Scientist: The target is molybdopterin converting factor: MEIQIISFGKISEFIAHQKLEISDISNTDELKAYLETSFPLLSNMKYKLSLNKDIVQENTAISNQDTVGIMPPFSGG

The starting antibody Fv, numbered sequentially along each chain, is: VH: EVQLQQSGAELVKPGASVKLSCTASGFPLIKFTMHWVKQRPEKGLEWIGRIGSKSGETKYDPKFQDKATITADTSSNTAYLQLSSLTSEDTAVYYCAGGRGLVIDYWGQGTTLTVSS VL: DIQMTQSPASLSASVGETVTITCRASGNIYFLLAWYQQKQGKSPQLLVYNAAYLADGVPSRFSGSGSGTQYSLKINSLQPEDFGSYYCQHYQRTPWTFGGGTKLEIK

A model of the two together, with the target as the first chain:
């Protein structure tokens, strides 16, 4: 499976915009764990995932060629 | 502690096949992507391919696509590398290596394969 | 496919010196590069991942840097235990490829 990663804010300093090949990952909960293992700085900060521009609020299936955004949370406006 | 234990050295004849094994301990293989790496003197390290142990999905370097078959048995926590139609070019040390994310952070001890008439 | 060109192929240095090993990728690898150390008769061991992050237990005299297609491993104040071979590897997309290696000899 291949997904498009888009990173925002300070996250873009260590996770570049790119297409990423992944295997054994079918949903956003699994993707979150994979990303934190692959990029440990994420596990030490607050961030949100989006899937095809929608903020992930619950475990959601991922399909090939989906776009995943990784962003800092809103800071009060 | 995660450890990868590989099968012992093999001496085989040209034209035969061999199946090398790599058993994980300290972590379930189903949560692991397992890679196989070939090392000959003068050639350095060559990535053969990988298997996602949960799905069984494999990817190979095209150079090995007709030579190597990677499988995994999650019930025995063991991954396998099968090499077919062996020639002297297949004489090497073979490593299993893996991790839970993009990064390879665990290596087996290596298995020496000698192909000799 | 992305090819890795590693230099130098061999390097000789004294204890206490600083050395740098470089890798060039044939395409952008977006920091997805690891450095491995292999001592004679042993398996490779991870030193650096994601271009610049030290693996657990690796001494701070090792550091990685780079971006795009150009990456480096620096070893400050060489110690006797640092001799061996060093390999870079990208993991941006399959096939994953290794650099040709650098044999570091300590005098």
């Amino acid at each position: 499976m291949e997904i498009q990663i888009i990173s925002f804010g300070k996250i873009s300093e260590f996770i570049a915009h790119q297409k990423l090949e992944i295997s054994d990952i079918s949903n956003t909960d699994e993707l979150k764990a994979y990303l934190e293992t692959s990029f440990p700085l994420l596990s030490n900060m607050k961030y949100k995932l989006s899937l095809n521009k929608d903020i992930v609020q619950e475990n959601t299936a991922i399909s090939n060629q989906d776009t995943v955004g990784i962003m800092p949370p809103f800071s009060g406006g | 502690e995660v450890q990868l234990q590989q099968s012992g050295a093999e001496l085989v004849k040209p034209g035969a096949s061999v199946k090398l094994s790599c058993t994980a301990s300290g972590f379930p293989l189903i949560k692991f992507t397992m890679h196989w790496v070939k090392q000959r003197p003068e050639k350095g390290l060559e990535w053969i391919g990988r298997i996602g142990s949960k799905s069984g999905e494999t990817k190979y370097d095209p150079k090995f696509q007709d030579k190597a078959t990677i499988t995994a048995d999650t019930s025995s926590n063991t991954a396998y590398l099968q090499l077919s139609s062996l020639t002297s070019e297949d004489t090497a040390v073979y490593y299993c290596a893996g991790g839970r994310g993009l990064v390879i952070d665990y290596w087996g001890q290596g298995t020496t394969l000698t192909v000799s008439s | 496919d992305i090819q890795m060109t590693q230099s130098p192929a061999s390097l000789s240095a004294s204890v206490g010196e600083t050395v740098t090993i470089t890798c060039r990728a044939s395409g952008n690898i977006y920091f997805l590069l690891a450095w491995y150390q292999q001592k004679q008769g042993k398996s490779p061991q991870l030193l650096v991942y994601n271009a610049a992050y030290l693996a657990d237990g690796v001494p701070s005299r090792f550091s990685g840097s780079g971006s795009g297609t150009q990456y480096s491993l620096k070893i400050n104040s060489l110690q006797p235990e640092d001799f061996g071979s060093y390999y870079c590897q990208h993991y941006q997309r399959t096939p994953w490829t290794f650099g040709g290696g650098t044999k570091l000899e300590i005098k």

Colleague: All structures and binding changes here are computed predictions, not measurements.

Scientist: VL Asn50, in CDR-L2, hydrogen-bonds to the backbone of target Ser38 and rests against Phe39. Is VL Asn50Trp a better binder, worse or equivalent?

Colleague: A far worse binder, by prediction. No reliable pose emerges, perhaps because the indole is too bulky and cannot reproduce that hydrogen bond. The starting design remains our template.

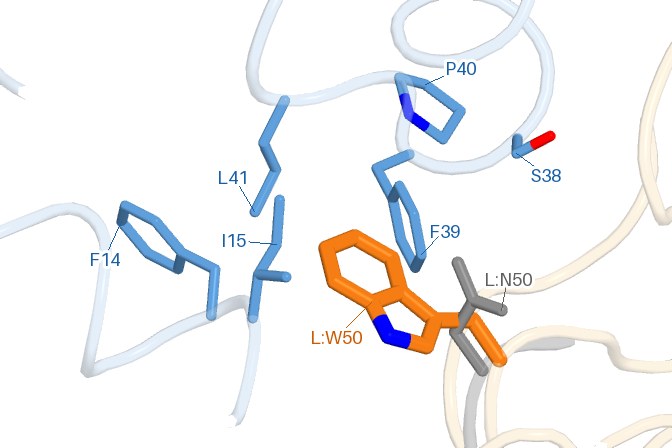
VL Asn50Trp near target Ser38, Phe39 and Pro40, with the old side chain gray, the new one orange and target residues blue. These views use one predicted model apiece and draw its polar contacts as dashes; the description keeps to bonds found in a majority of the models.

Scientist: Where does the smaller VL Asn50Ile, at that same contact, land relative to the template?

Colleague: Far below it in predicted binding, again without a trustworthy pose. Isoleucine is near asparagine's size, so the polar amide or its shape probably matters.

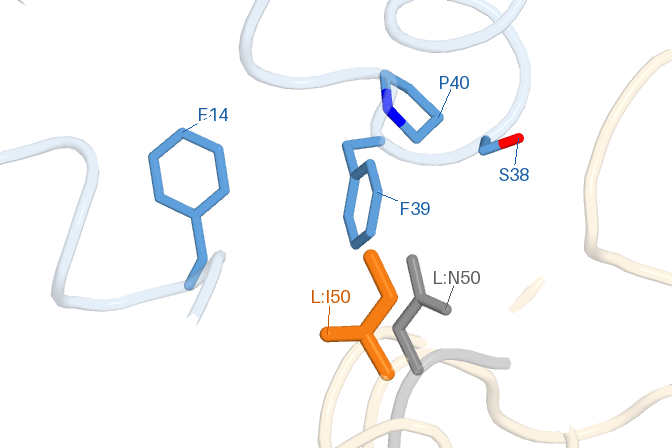
VL Asn50Ile beside target Phe14, Ser38 and Phe39.

Scientist: VH Leu102, in CDR-H3, nestles among target Leu20, Tyr34, Ser38 and Phe39, its backbone hydrogen-bonding to Ser38. Gain, loss or no change from VH Leu102Asp + VL Asn50Ser?

Colleague: A large predicted loss, with the complex left uncertain. Burying a charge in that hydrophobic patch is probably costly, though losing VL Asn50 could suffice.

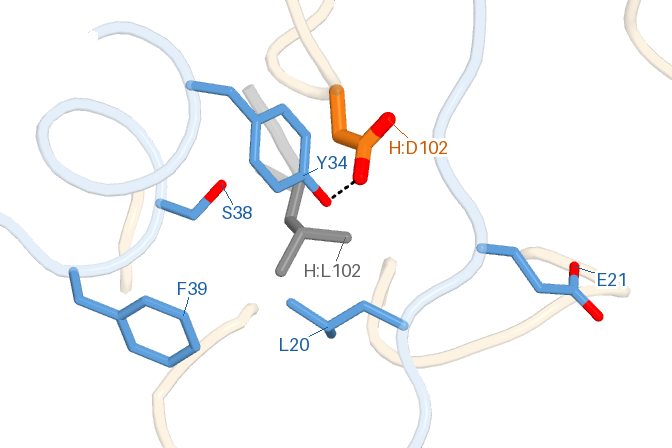
VH Leu102Asp among target Leu20, Tyr34, Ser38 and Phe39.

Scientist: Neighbouring VH Gly101 grazes target Tyr34, Thr37 and Ser38. Is VH Gly101Ala + VL Asn50Asp favourable?

Colleague: No, it is predicted to be strongly unfavourable, and the antibody cannot be placed reliably. Aspartate keeps asparagine's shape but lacks its hydrogen-bond donor, while alanine may crowd the target. Either could be responsible.

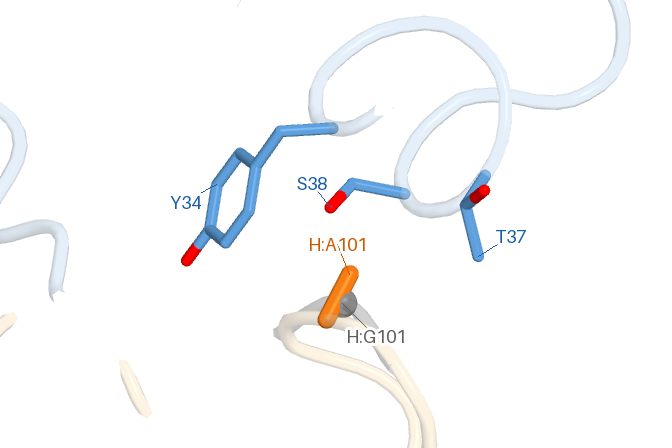
VH Gly101Ala beside target Tyr34, Thr37 and Ser38.

Scientist: VL Leu32, in CDR-L1, leans on target Phe39. In which direction does VL Leu32Tyr push binding?

Colleague: Sharply downward in the prediction, with no dependable pose. The space beside Phe39 may fit leucine but not a longer, rigid ring.

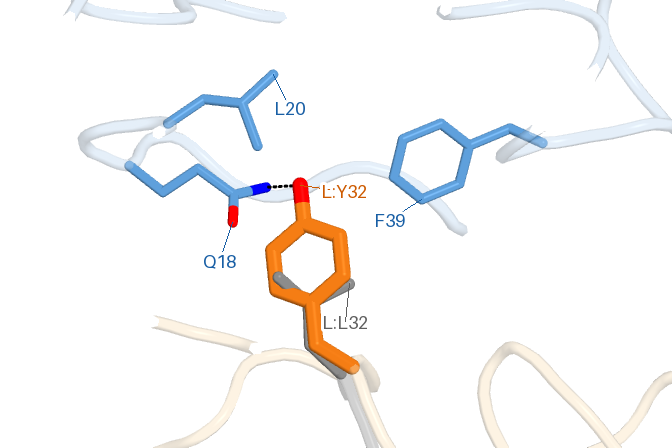
VL Leu32Tyr near target Gln18, Leu20 and Phe39.

Scientist: VH Ser53, in CDR-H2, makes a backbone hydrogen bond to target Asp24, and VL Phe31, in CDR-L1, brushes target Glu13. Explain what VH Ser53Thr + VL Phe31Leu does.

Colleague: It enhances predicted binding and becomes the template. Both positions keep their contacts, and VH Arg50 gains a hydrogen bond to target Ser23. A subtle loop adjustment may be the reason, but neither replacement can be credited alone.

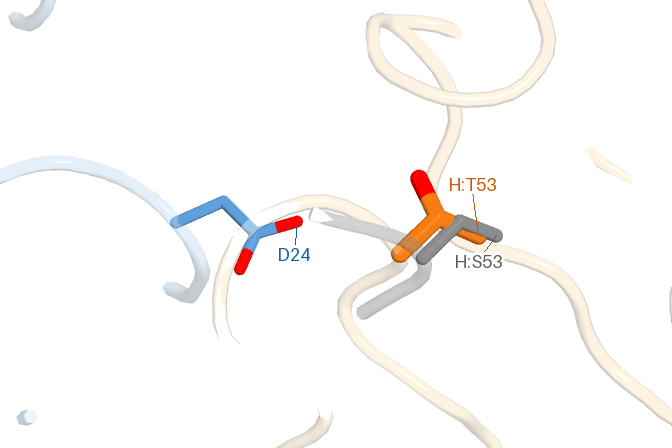
VH Ser53Thr beside target Asp24.

Scientist: Evaluate VH Thr53Val + VH Leu102Ile, at the contacts with target Asp24 and the hydrophobic patch: better, worse or equivalent?

Colleague: A worse binder, as modelled. Both backbone hydrogen bonds survive, but isoleucine packs only against target Ser38, giving up Leu20, Tyr34 and Phe39. Branching nearer the backbone probably shortens its reach, although valine may contribute to the loss.

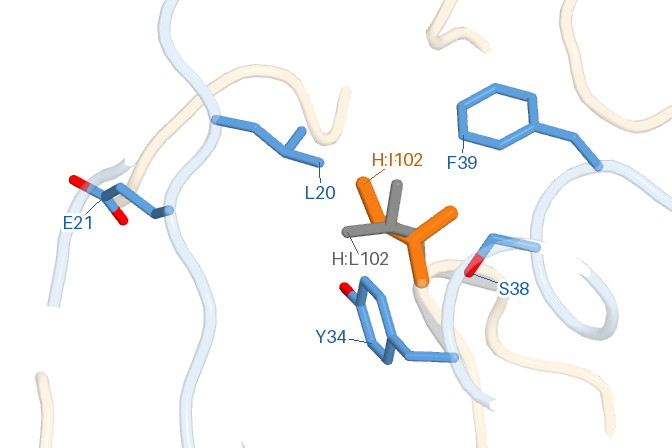
VH Leu102Ile with target Leu20, Tyr34, Ser38 and Phe39.

Scientist: VH Phe32, in CDR-H1, skims target Asp24, while VH Asp105, in CDR-H3, has no lasting contact. Where does VH Phe32Met + VH Asp105Arg land?

Colleague: Above the template in predicted binding, so both are carried forward. Methionine makes no stable contact, arginine just reaches target Thr37 and Pro40, and VH Arg100 now lies against Thr37. CDR-H3 may settle better, though the two effects cannot be separated.

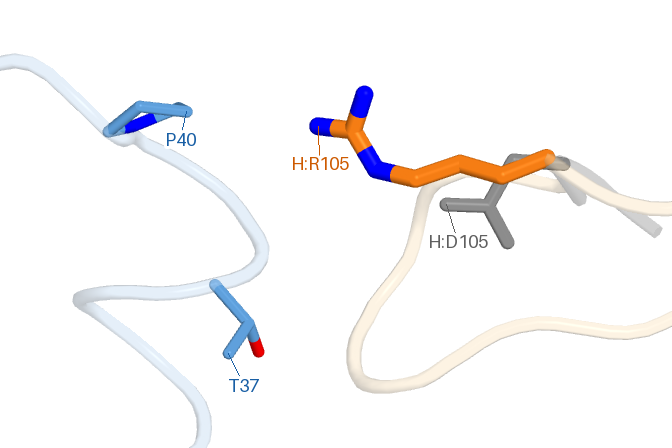
VH Asp105Arg near target Thr37 and Pro40.

Scientist: VH Glu57, in CDR-H2, lightly contacts target Met1, Ile22 and Ser23, and VL Arg93, in CDR-L3, grazes target Glu21. Gain, loss or no change from VH Glu57Met + VL Arg93Thr?

Colleague: A large computed loss. Methionine holds no contact, threonine still grazes Glu21, and VL Gln92 loses its hydrogen bond to target Gln18. CDR-L3 may be disturbed, but the contacts hardly explain so big a drop.

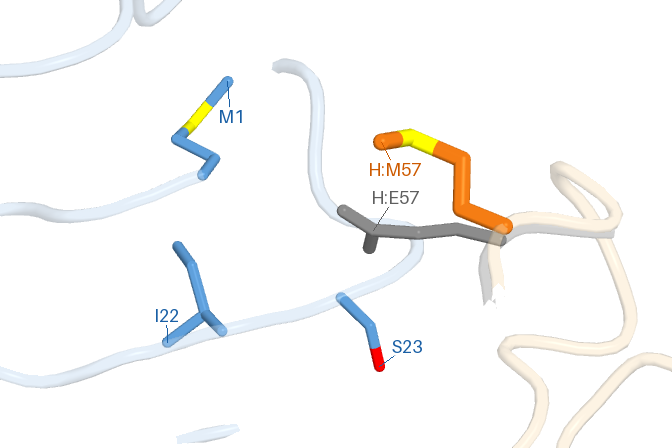
VH Glu57Met near target Met1, Ile22 and Ser23.

Scientist: VH Lys54, in CDR-H2, forms a salt bridge with target Glu30 and holds Asp24 through packing and a backbone hydrogen bond. Is VH Lys54His + VH Gly101Phe favourable?

Colleague: No, the prediction is strongly unfavourable, without a convincing pose. Mostly neutral histidine would likely forfeit the salt bridge, and phenylalanine may collide with the target helix that glycine skirts.

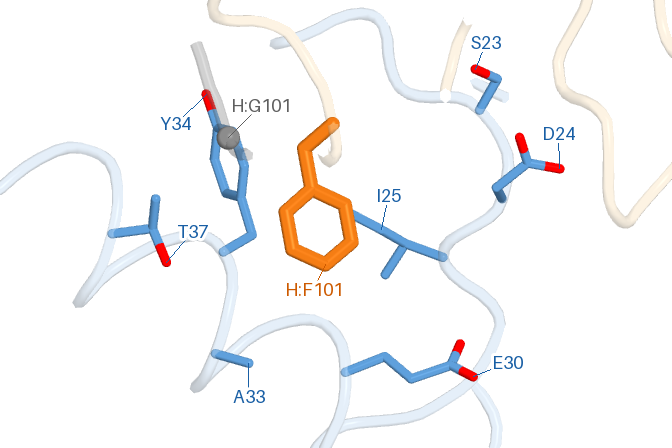
VH Gly101Phe near target Glu30, Tyr34 and Thr37.

Scientist: VH Pro28, in CDR-H1, has no persistent target contact. Which way does VH Pro28Ser push binding?

Colleague: Nowhere; predicted binding stays about level. Serine does not engage the target either, which probably explains it. The template keeps proline.

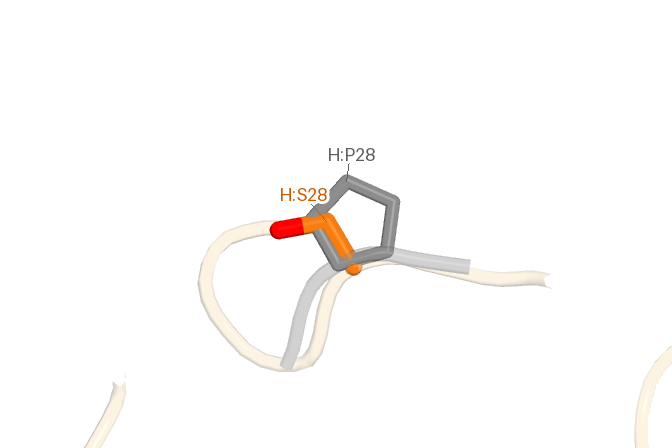
VH Pro28Ser, with no target residue close enough to draw.

Scientist: Explain what VH Gly101Ile does alone, where glycine lies beside target Tyr34, Thr37 and Ser38.

Colleague: It severely impairs modelled binding and leaves the pose uncertain. There may be no room for a branched side chain, or the loop may need backbone angles that favour glycine.

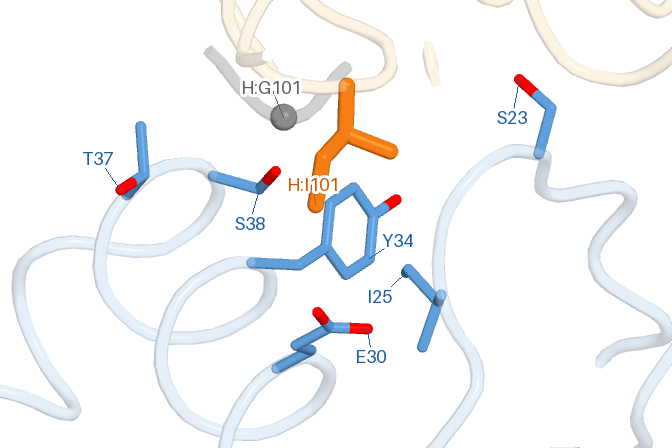
VH Gly101Ile near target Tyr34, Thr37 and Ser38.

Scientist: Evaluate VH Gly101Trp at that same spot: better, worse or equivalent?

Colleague: A far worse predicted binder, also lacking a credible pose. Glycine's light contact seems to mark a tight approach rather than a cavity to fill.

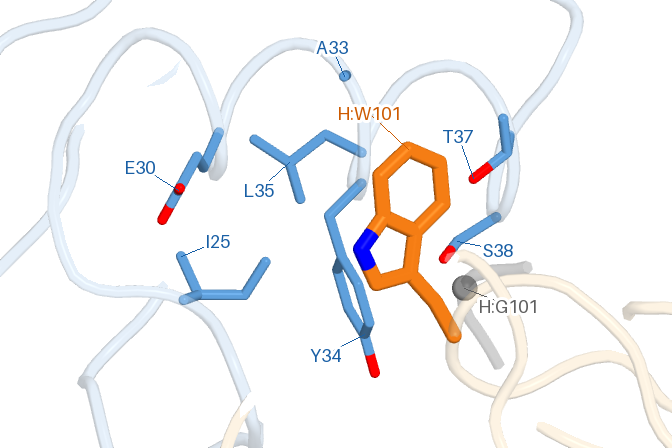
VH Gly101Trp laid onto the template's pose, near target Ala33, Tyr34 and Thr37.

Scientist: VH Arg100, in CDR-H3, rests on target Thr37, and VL Leu32 on target Phe39. Where does the VH Arg100Tyr + VL Leu32Pro mutant land?

Colleague: Far below the template, by prediction. Tyrosine hydrogen-bonds to the backbone of target Glu30 and packs against Ala33, Tyr34 and Thr37. VH Arg105 gains a hydrogen bond to the Thr37 backbone, and VL Tyr53 meets target Pro40. Proline, however, loses Phe39 and may distort CDR-L1, plausibly outweighing all those additions.

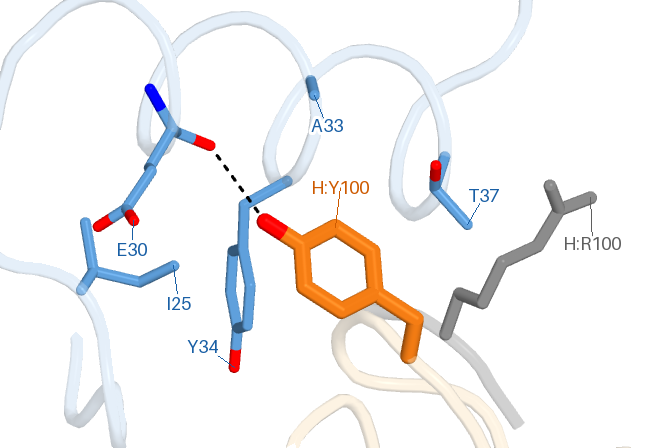
VH Arg100Tyr beside target Glu30, Ala33, Tyr34 and Thr37.

Scientist: In this template VH Arg50, in CDR-H2, forms a salt bridge with target Glu21. Gain, loss or no change from VH Arg50Asp + VL Leu32Val?

Colleague: A large predicted loss. Aspartate loses the bridge, and valine only brushes target Gln18, Leu20 and Phe39. VH Lys59 now meets Glu21, but VL Gln92 loses its bond to Gln18. Reversed charge and looser packing may both hurt.

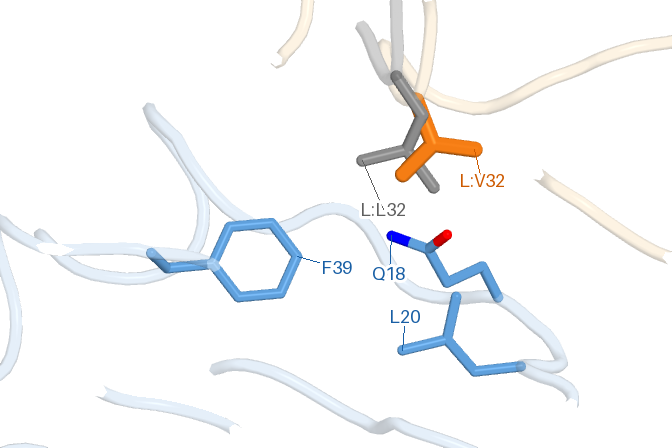
VL Leu32Val near target Gln18, Leu20 and Phe39.

Scientist: VH Gly52, in CDR-H2, skims target Ser23 and Asp24. Is VH Gly52Arg + VH Gly101Phe favourable?

Colleague: No, it is computed to be highly unfavourable, with no settled pose. Both replacements add bulk where loops approach the target, so crowding is plausible.

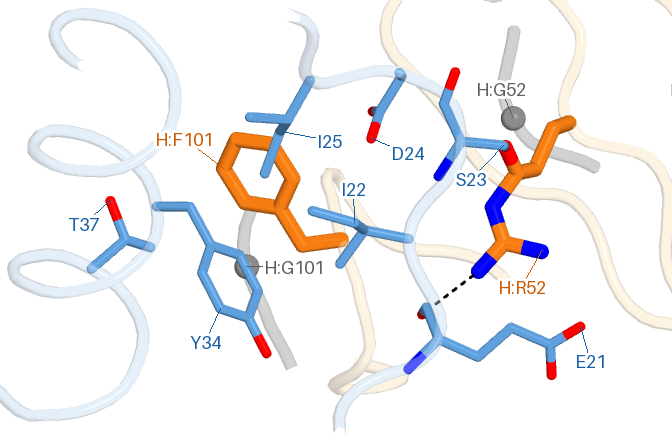
VH Gly52Arg + VH Gly101Phe near target Ser23, Asp24, Tyr34 and Thr37.

Scientist: In which direction does VH Gly52Arg + VH Arg100Ser push binding, changing that glycine and the contact with target Thr37?

Colleague: Steeply downward in the prediction, and the placement is again unreliable. Crowding by VH Arg52 would fit both mutants containing it, but it never appears alone.

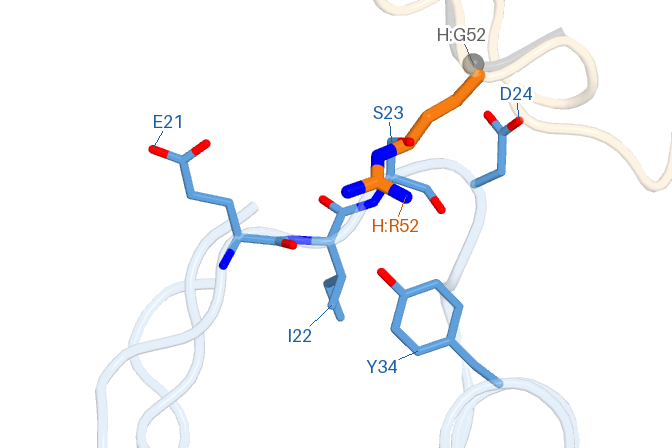
VH Gly52Arg laid onto the template's pose, near target Glu21, Ser23 and Asp24.

Scientist: Explain what VH Arg100Leu alone does at that Thr37 contact.

Colleague: It enhances predicted binding and is kept. Leucine only grazes target Thr37 and Ser38, but VH Gly101 gains a backbone hydrogen bond to Thr37. The shorter, neutral side chain may let the loop sit closer to the helix.

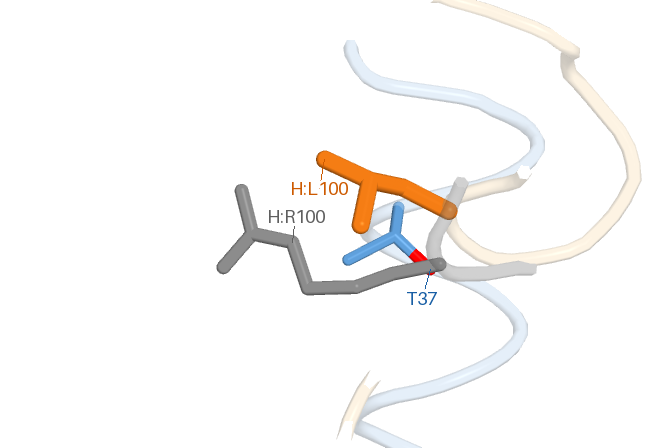
VH Arg100Leu beside target Thr37.

Scientist: Which design is best overall?

Colleague: The one carrying VH Phe32Met + VH Ser53Thr + VH Arg100Leu + VH Asp105Arg + VL Phe31Leu. It has a confidently modelled interface and is predicted to bind far better than the start: VH: EVQLQQSGAELVKPGASVKLSCTASGFPLIKMTMHWVKQRPEKGLEWIGRIGTKSGETKYDPKFQDKATITADTSSNTAYLQLSSLTSEDTAVYYCAGGLGLVIRYWGQGTTLTVSS VL: DIQMTQSPASLSASVGETVTITCRASGNIYLLLAWYQQKQGKSPQLLVYNAAYLADGVPSRFSGSGSGTQYSLKINSLQPEDFGSYYCQHYQRTPWTFGGGTKLEIK

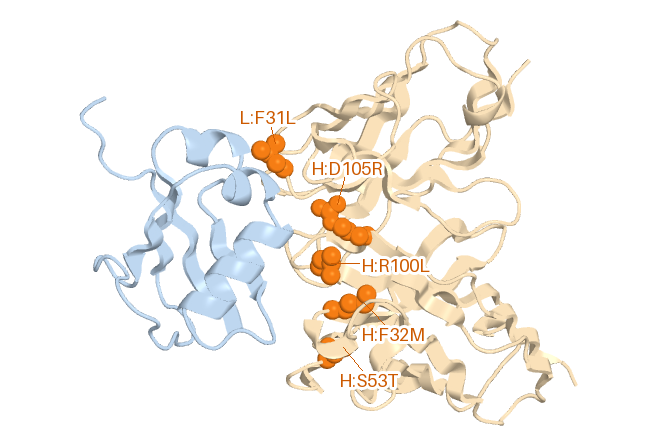
The whole final complex, with the target pale blue, the binder pale orange and side chains that differ from the start as orange spheres.

Scientist: What does this target want from a binder?

Colleague: The predictions favour closely fitted leucines at VH 102 and VL 32 around target Phe39, with the amide of VL Asn50 bonding to the target's Ser38 backbone. Aromatic rings border this patch: VL Tyr30 on target Ala16 and Gln18, VL Tyr49 on Pro40, and VL Tyr53 on Leu41.

They also favour polar partners along target residues 18 to 24: VL Gln92 for Gln18 and Lys19, VL Thr94 for Glu21, VH Arg50 for Ser23 or Glu21, and the VH 53 to 55 backbone plus the VH Ser55 hydroxyl for Asp24. VH Lys54 supplies a positive charge for target Glu30, while leucine at VH 100 appears to help VH Gly101 bond to target Thr37.

They argue against bulk at VH 101, hydrophobic replacements at VL 50 and tyrosine at VL 32. Paired replacements suggest, less firmly, avoiding bulk at VH 52 and acidic residues at VH 50 or 102. Extra contacts are not expected to help if they come at the cost of the fit around target Phe39.